# Designing a helical binder for RsfS

The target was RsfS, a ribosomal silencing factor from Alphaproteobacteria. The site of interest spanned a face of its β-sheet, the surrounding loops and a helical stretch near the C-terminus.

Target sequence: MSYEIPNQHKDPAVQAIVNSLEDNKAENVTVIPLKGKAEFAEFMVVASGRSNKHVDSVSEKVYRDLKSQKHFVHKPEGKPLCDWTVIDAGHVLVHIFRNEVREVYDLEKLWSEDFTNINTAS

Starting binder, a 91-residue helical miniprotein: PSEKDEEALEEVLEAIKEAGEIMMRLLKKAEEDPEAKEELLEEAKEEEKEYKEKVKKIAEESEDPEVEKRVIRRGGVGIALLKNAIEILKQ

Predicted starting complex, target first:
């Protein structure tokens, strides 16, 4: 049994986001580093919810978790439909999709060379 | 945040969704007709220009300067989608 603590991400905000998404059963959590590739953020984090209501609840929990941990974060956007929500955490943008919507955008494929994927739900 | 601020944040999300749909349509067309790639590349460049102007206009409609910054930052996702379509079409 390995005792090593997983060290998949060095950025504290990204790690907090990933932990919150996993704790709330978001699926297929993927971190996309953007430094040197895009100007709008340093990271994107992409995850899936099983339903519009699940996307909504995960979005709220991520927001509350980040706020309670004193990370910069704005209220989730994309309500009330919640087929795609966005959480602006400053240098990190979090995208939470229903699965079918996520496949349309395929954001992680676009920049995913040499990136670390965090998919602990599977 | 005002009603205009909330509307601007939702409008940029819709614009991003539209940019993604455009990217997917262009890439599908190029896969179906590789000889059209040069025309599709020019279309993608024009779509990126139009998208940038759309985000700028949405941002200018907001009232809170912090919302304006958030709209512009959020809108960068659509720019990235369209730039990636451009890079694929160049190959």
């Amino acid at each position: 049994m390995s005792y090593e603590i997983p060290n998949q991400h060095k950025d504290p905000a990204v790690q907090a986001i990933v932990n919150s998404l996993e704790d709330n059963k978001a699926e297929n959590v993927t971190v996309i580093p953007l430094k040197g590739k895009a100007e709008f953020a340093e990271f994107m984090v992409v995850a899936s919810g099983r339903s519009n209501k699940h996307v909504d609840s995960v979005s709220e929990k991520v927001y509350r978790d980040l706020k309670s941990q004193k990370h910069f974060v704005h209220k989730p956007e994309g309500k009330p439909l919640c087929d795609w929500t966005v959480i602006d955490a400053g240098h990190v943008l979090v995208h939470i999709f229903r699965n079918e919507v996520r496949e349309v955008y395929d954001l992680e494929k676009l920049w995913s060379e040499d990136f670390t994927n965090i998919n602990t739900a599977s | 945040p005002s009603e205009k601020d909330e509307e601007a944040l939702e409008e940029v999300l819709e614009a991003i969704k539209e940019a993604g749909e455009i990217m997917m349509r262009l890439l599908k067309k190029a896969e179906e007709d590789p000889e059209a790639k040069e025309e599709l590349l020019e279309e993608a460049k024009e779509e990126e220009k139009e998208y940038k102007e759309k985000v700028k206009k949405i941002a200018e409609e907001s009232e809170d300067p912090e919302v304006e910054k958030r709209v512009i930052r959020r809108g960068g996702v659509g720019i990235a989608l369209l730039k990636n379509a451009i890079e694929i079409l160049k190959q």

Every structure and binding effect described here was computed, and none was measured. Each design was compared with the parent sequence, meaning the best one up to that point. At the start, the prediction could not place the binder reliably on the target.

## Helices 1 and 3 of the binder

The first design changed Glu10 to Tyr and Lys17 to Tyr, and was predicted to be roughly neutral. In helix 1, Tyr10 hydrogen-bonded to the target's Glu77, while Tyr17 lay against its Glu77, Gly78 and Trp84. These contacts brought no clear advantage, and the parent sequence stayed.

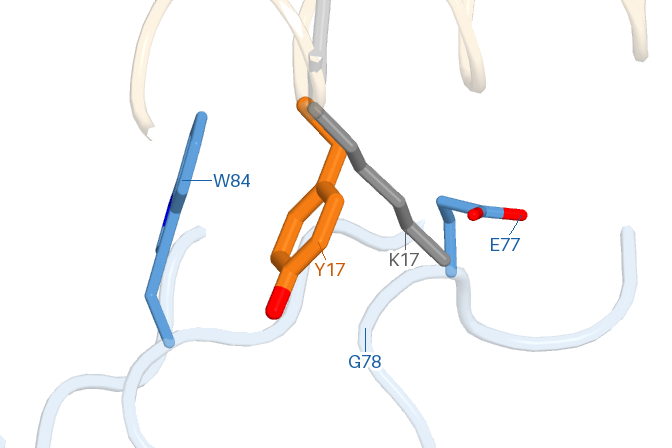
Lys17 to Tyr near target Glu77, Gly78 and Trp84, with the old binder laid onto the new pose, the old side chain gray, the new one orange and target residues blue. Here and below, any dashes link polar atoms that lie close in one sampled model; the discussion ignores those that don't recur across predictions.

Glu10 to Lys, paired with Ala80 to Asp in helix 3, scored about level with the parent sequence. Reversing one charge and adding another left the placement uncertain, and neither edit was kept.

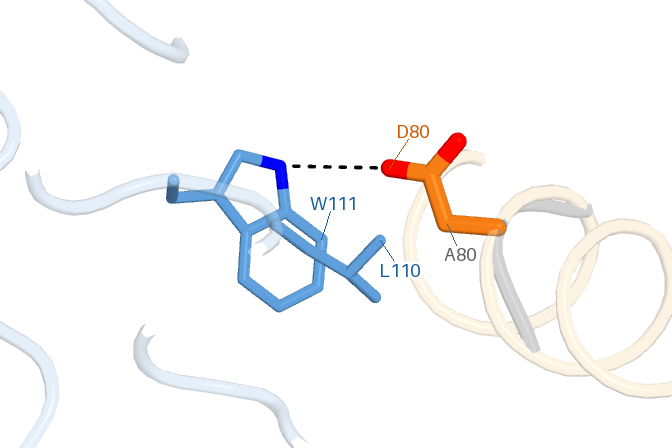
Ala80 to Asp near target Leu110 and Trp111, with the old binder laid onto the new pose.

Met23 to Trp, in helix 1, was predicted to diminish binding and was dropped. With no dependable pose before or after, contacts could not explain why.

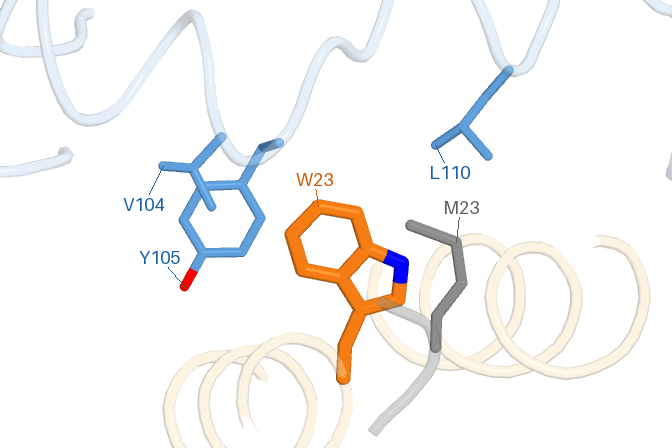
Met23 to Trp near target Val104, Tyr105 and Leu110.

Val12 to Thr with Arg70 to Ser came out ahead in the prediction and became the parent sequence. The binder now had a defined pose, in which Ser70, on helix 3, rested against the target's His74 and hydrogen-bonded to its Asp88. Thr12 made no consistent contact. A short polar side chain may have let helix 3 approach the sheet, though the two edits were not separated.

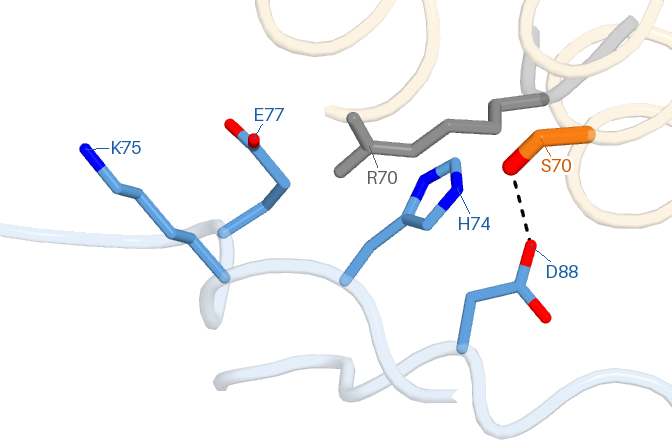
Arg70 to Ser near target His74, Lys75, Glu77 and Asp88.

## The sheet face and its edges

Leu13 to Phe with Leu81 to Met was predicted to boost binding, and both were carried forward. Leu13 had touched the target's Glu77, whereas the broader phenyl ring also covered Gly78, Trp84 and Val86, plausibly shielding more nonpolar surface from water. On helix 3, position 81 kept target Tyr105 and exchanged Leu110 for Trp84. The binder's Met24 also reached Tyr105, while its Lys17 lost a salt bridge to Asp83.

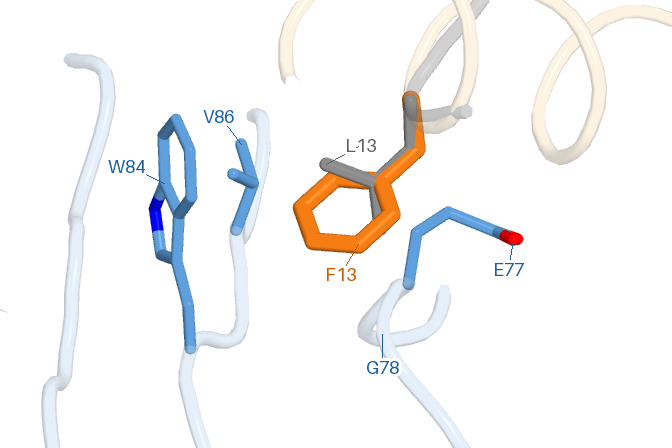
Leu13 to Phe near target Glu77, Gly78, Trp84 and Val86.

The design with Val77 to Ile and Asn84 to Met scored far below the parent sequence and was discarded. The binder's Val77 had nestled among target Phe40, His95 and Leu107; isoleucine kept His95 but traded the others for Trp84. Met84 added target Phe115 to an existing Leu110 contact, and binder Glu87 reached Ile118, but Met24 left Tyr105. The added bulk may have shifted helix 3, with either edit potentially responsible.

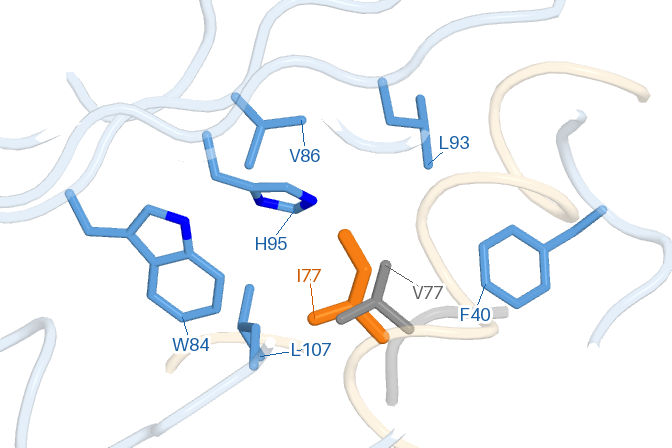
Val77 to Ile near target Phe40, Trp84, Val86, Leu93, His95 and Leu107.

## Around the target's Asp88 and Phe40

Glu10 to Tyr with Arg73 to Gln was predicted to be strongly deleterious, so the parent sequence stood. Glu10 had only grazed the target's Glu77. Arg73, on helix 3, had formed a salt bridge with target Asp88, lain against Gly90 and hydrogen-bonded to its backbone. The new design had no reliable pose. Glutamine is shorter than arginine and uncharged, which made it the likelier cause.

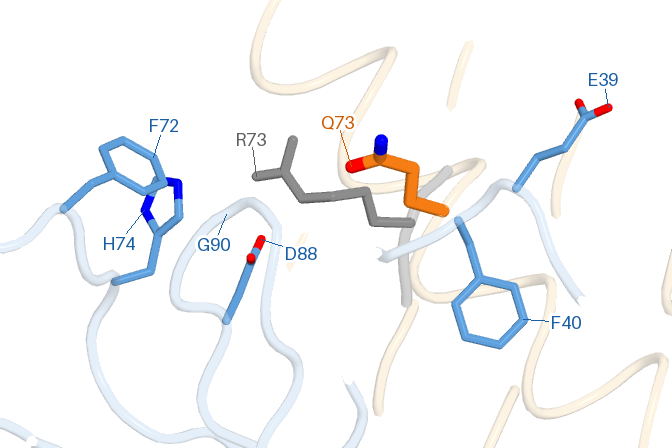
Arg73 to Gln near target Glu39, Phe40, Phe72, His74, Asp88 and Gly90.

Phe13 to Gln with Gly76 to Trp came out behind in the prediction and was not kept. Of the ring's target contacts, Gln13 retained only Gly78. Gly76 had scarcely reached the target's Phe40; tryptophan packed there and against Ile118, Asn119 and Thr120, while binder Val77 lost Phe40. Even with new contacts from the binder's Arg73 and Arg74, this apparently did not repay the packing given up.

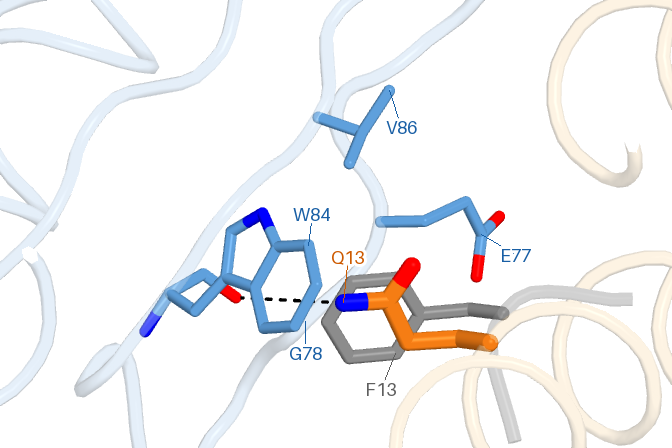
Phe13 to Gln near target Glu77, Gly78, Trp84 and Val86.

Changing Arg73 to Phe and Arg74 to Tyr was expected to reduce affinity sharply, and the design was set aside. Both arginines had formed salt bridges with the target's Asp88. Neutral rings could not replace that charge pairing, which may explain why the pose became uncertain.

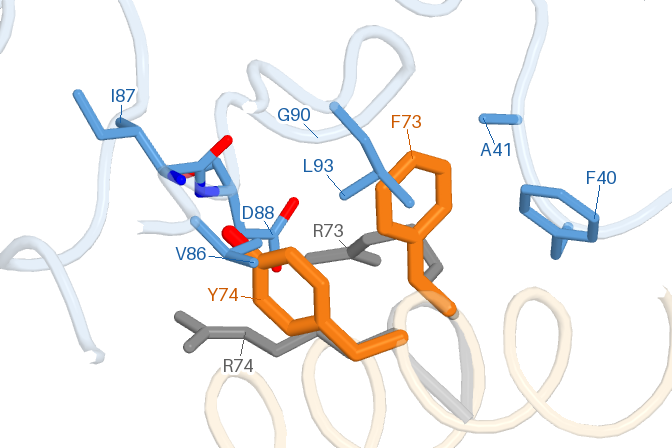
Arg73 to Phe and Arg74 to Tyr, laid onto the earlier pose, near target Phe40, Ala41, Val86, Ile87, Asp88, Gly90 and Leu93.

A design combining Arg73 to Tyr, Arg74 to Tyr and Gly76 to Leu also scored far below the parent sequence, which was retained. Again no dependable pose emerged. Tyrosine hydroxyls seemed no substitute for the salt bridges to target Asp88, and the effect of leucine, at a position bordering Phe40, could not be told apart.

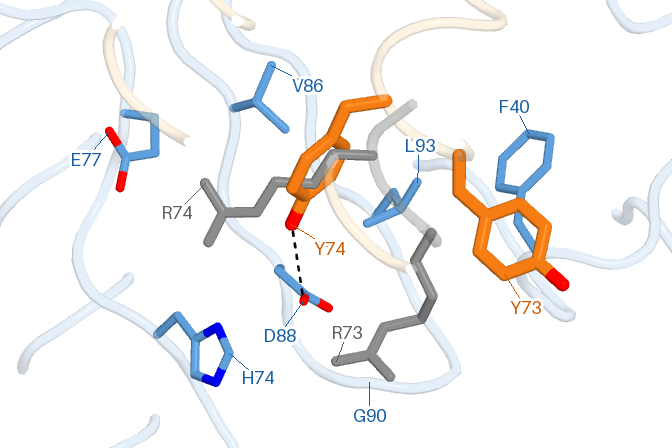
Arg73 to Tyr and Arg74 to Tyr near target Phe40, His74, Glu77, Val86, Asp88, Gly90 and Leu93.

## Helix 1 beside the target's Trp84 and Tyr105

Ile16 to Met with Met24 to Tyr was predicted to be beneficial and gave the next parent sequence. Met16 lay against the target's Trp84, as isoleucine had, and Tyr24 kept Val104 but gave up Tyr105. The binder's Met23 took up that Tyr105 contact, and its Lys17 regained the salt bridge to Asp83. The benefit may therefore have come from how the whole helix settled.

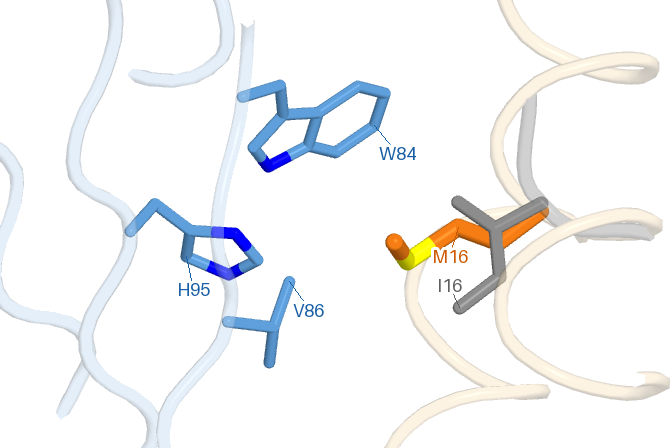
Ile16 to Met near target Trp84, Val86 and His95.

## Helix 3 along the loops and sheet

With Glu66 to Asp and Gly76 to Ala, the design was expected to enhance affinity, and both edits stayed. Asp66 kept glutamate's contact with target Phe72 and added a backbone hydrogen bond to His74. Ala76 turned a glancing approach to Phe40 into packing; alanine also generally stabilizes helices better than glycine. Elsewhere, the binder's Leu9 reached His74 and its Arg73 reached Phe40, suggesting a closer overall fit.

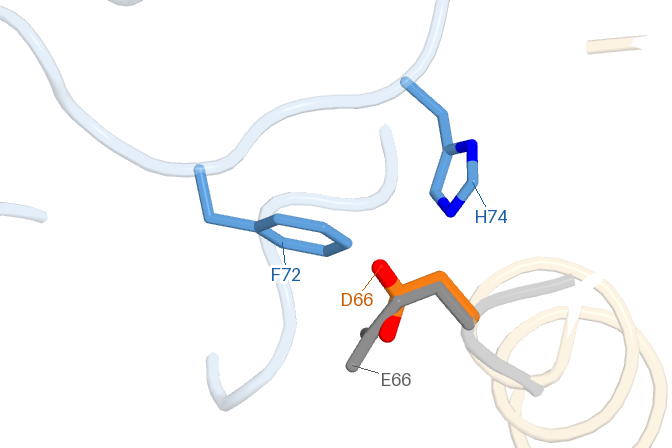
Glu66 to Asp near target Phe72 and His74.

Arg74 to Leu, on its own, came out ahead in the prediction and was adopted. The position gave up its salt bridge to target Asp88 and packed against Val86. The binder's Arg73 kept its own bridge and now also packed on Asp88, although Ser70 lost contact with His74. One arginine was apparently enough for that carboxylate, leaving the neighbor free to cover nonpolar sheet surface.

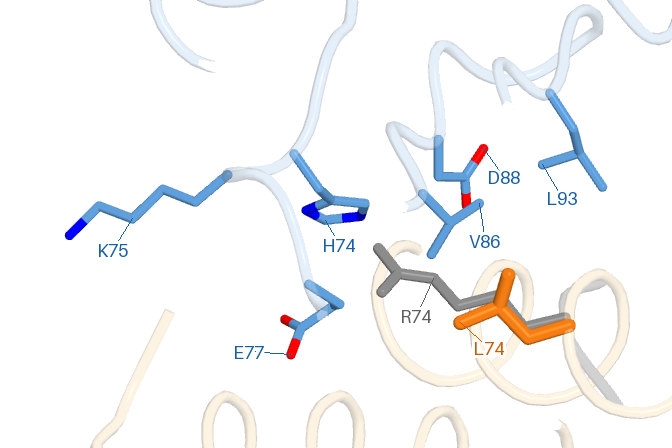
Arg74 to Leu near target His74, Lys75, Glu77, Val86, Asp88 and Leu93.

## The target's helical rim and charged contacts

Met23 to Arg, Glu50 to Lys and Asn84 to His together scored above the parent sequence and replaced it. Position 23 exchanged packing on target Tyr105 for a hydrogen bond to its backbone, a suitable job for a long donor side chain. His84 kept asparagine's contact with target Leu110 and added Lys109. Position 50, in helix 2, had no steady contact before or after. The binder's Lys17 and Glu21 also engaged Tyr105, and Met81 reached Leu110, so no single edit could claim the gain.

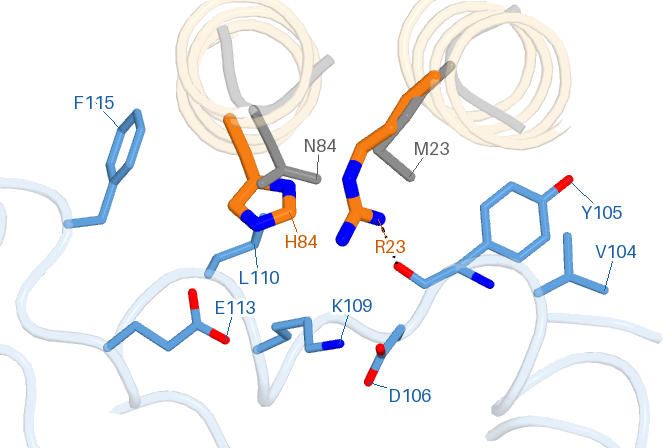
Asn84 to His and Met23 to Arg near target Val104, Tyr105, Asp106, Lys109, Leu110, Glu113 and Phe115.

Arg73 to Glu with Glu87 to Asp was predicted to diminish binding greatly and was rejected. Arg73 had been touching the target's Phe40, Asp88, Gly90 and Leu93, whereas Glu87 had merely brushed Asn119. The pose was no longer reliable, probably because a negative charge now stood where a positive one had paired with Asp88.

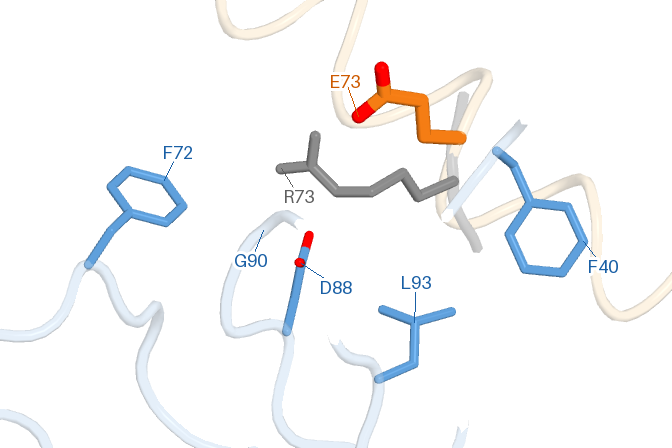
Arg73 to Glu, laid onto the earlier pose, near target Phe40, Phe72, Asp88, Gly90 and Leu93.

Lys17 to Arg, Arg23 to Gln and Lys83 to Glu came out behind in the prediction, leaving the parent sequence in place. Arg17 preserved the salt bridge to target Asp83 but lost lysine's packing on Trp84 and Tyr105. Gln23 only skimmed Tyr105 and Leu110, without the backbone hydrogen bond, and binder position 83 still had no steady contact. The binder's Met81 gained Trp84, but its Glu21 and Asp66 lost their hydrogen bonds. These scattered losses plausibly added up.

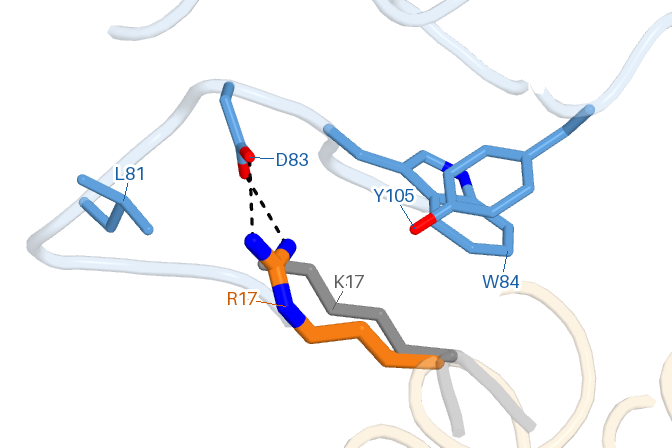
Lys17 to Arg near target Leu81, Asp83, Trp84 and Tyr105.

## What the predictions favored

The best design overall was the one that introduced Arg23, Lys50 and His84. It also carried Thr12, Phe13, Met16, Tyr24, Asp66, Ser70, Leu74, Ala76 and Met81. It scored far above the starting binder and had a confidently predicted interface.

Its sequence: PSEKDEEALEETFEAMKEAGEIRYRLLKKAEEDPEAKEELLEEAKEEEKKYKEKVKKIAEESEDPDVEKSVIRLGAVGIAMLKHAIEILKQ

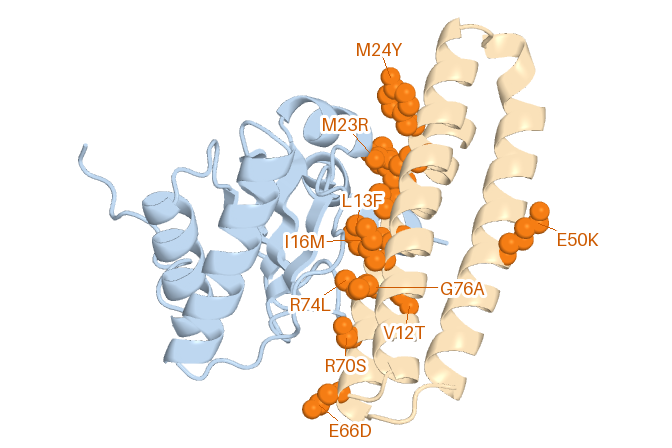
The whole final complex, with the target pale blue, the binder pale orange and side chains that differ from the start as orange spheres.

The predictions favored a polar anchor on helix 3, with Arg73 paired to the target's Asp88 and the Gly90 backbone, and a small Ser70 also bonding to Asp88. Around it they favored modest nonpolar side chains: binder Leu74 on target Val86, Ala76 and Val77 on Phe40, and Met81 on Leu107 and Leu110. Toward the ends of that helix, the binder's Asp66 met target Phe72 and His74, and its His84 met Lys109 and Leu110.

On helix 1, they favored an aromatic Phe13 and a nonpolar Met16 over the target's Trp84, with Tyr24 against Val104. The binder's Lys17 paired with target Asp83, and its Glu21 and Arg23 hydrogen-bonded to Tyr105.

Most of these preferences came from combined edits, as did the cautions. The predictions argued most consistently against replacing Arg73, since every design that did so lost its pose. More tentatively, they disfavored a polar residue at binder position 13, a large one at 76, and the pairing of Ile77 with Met84.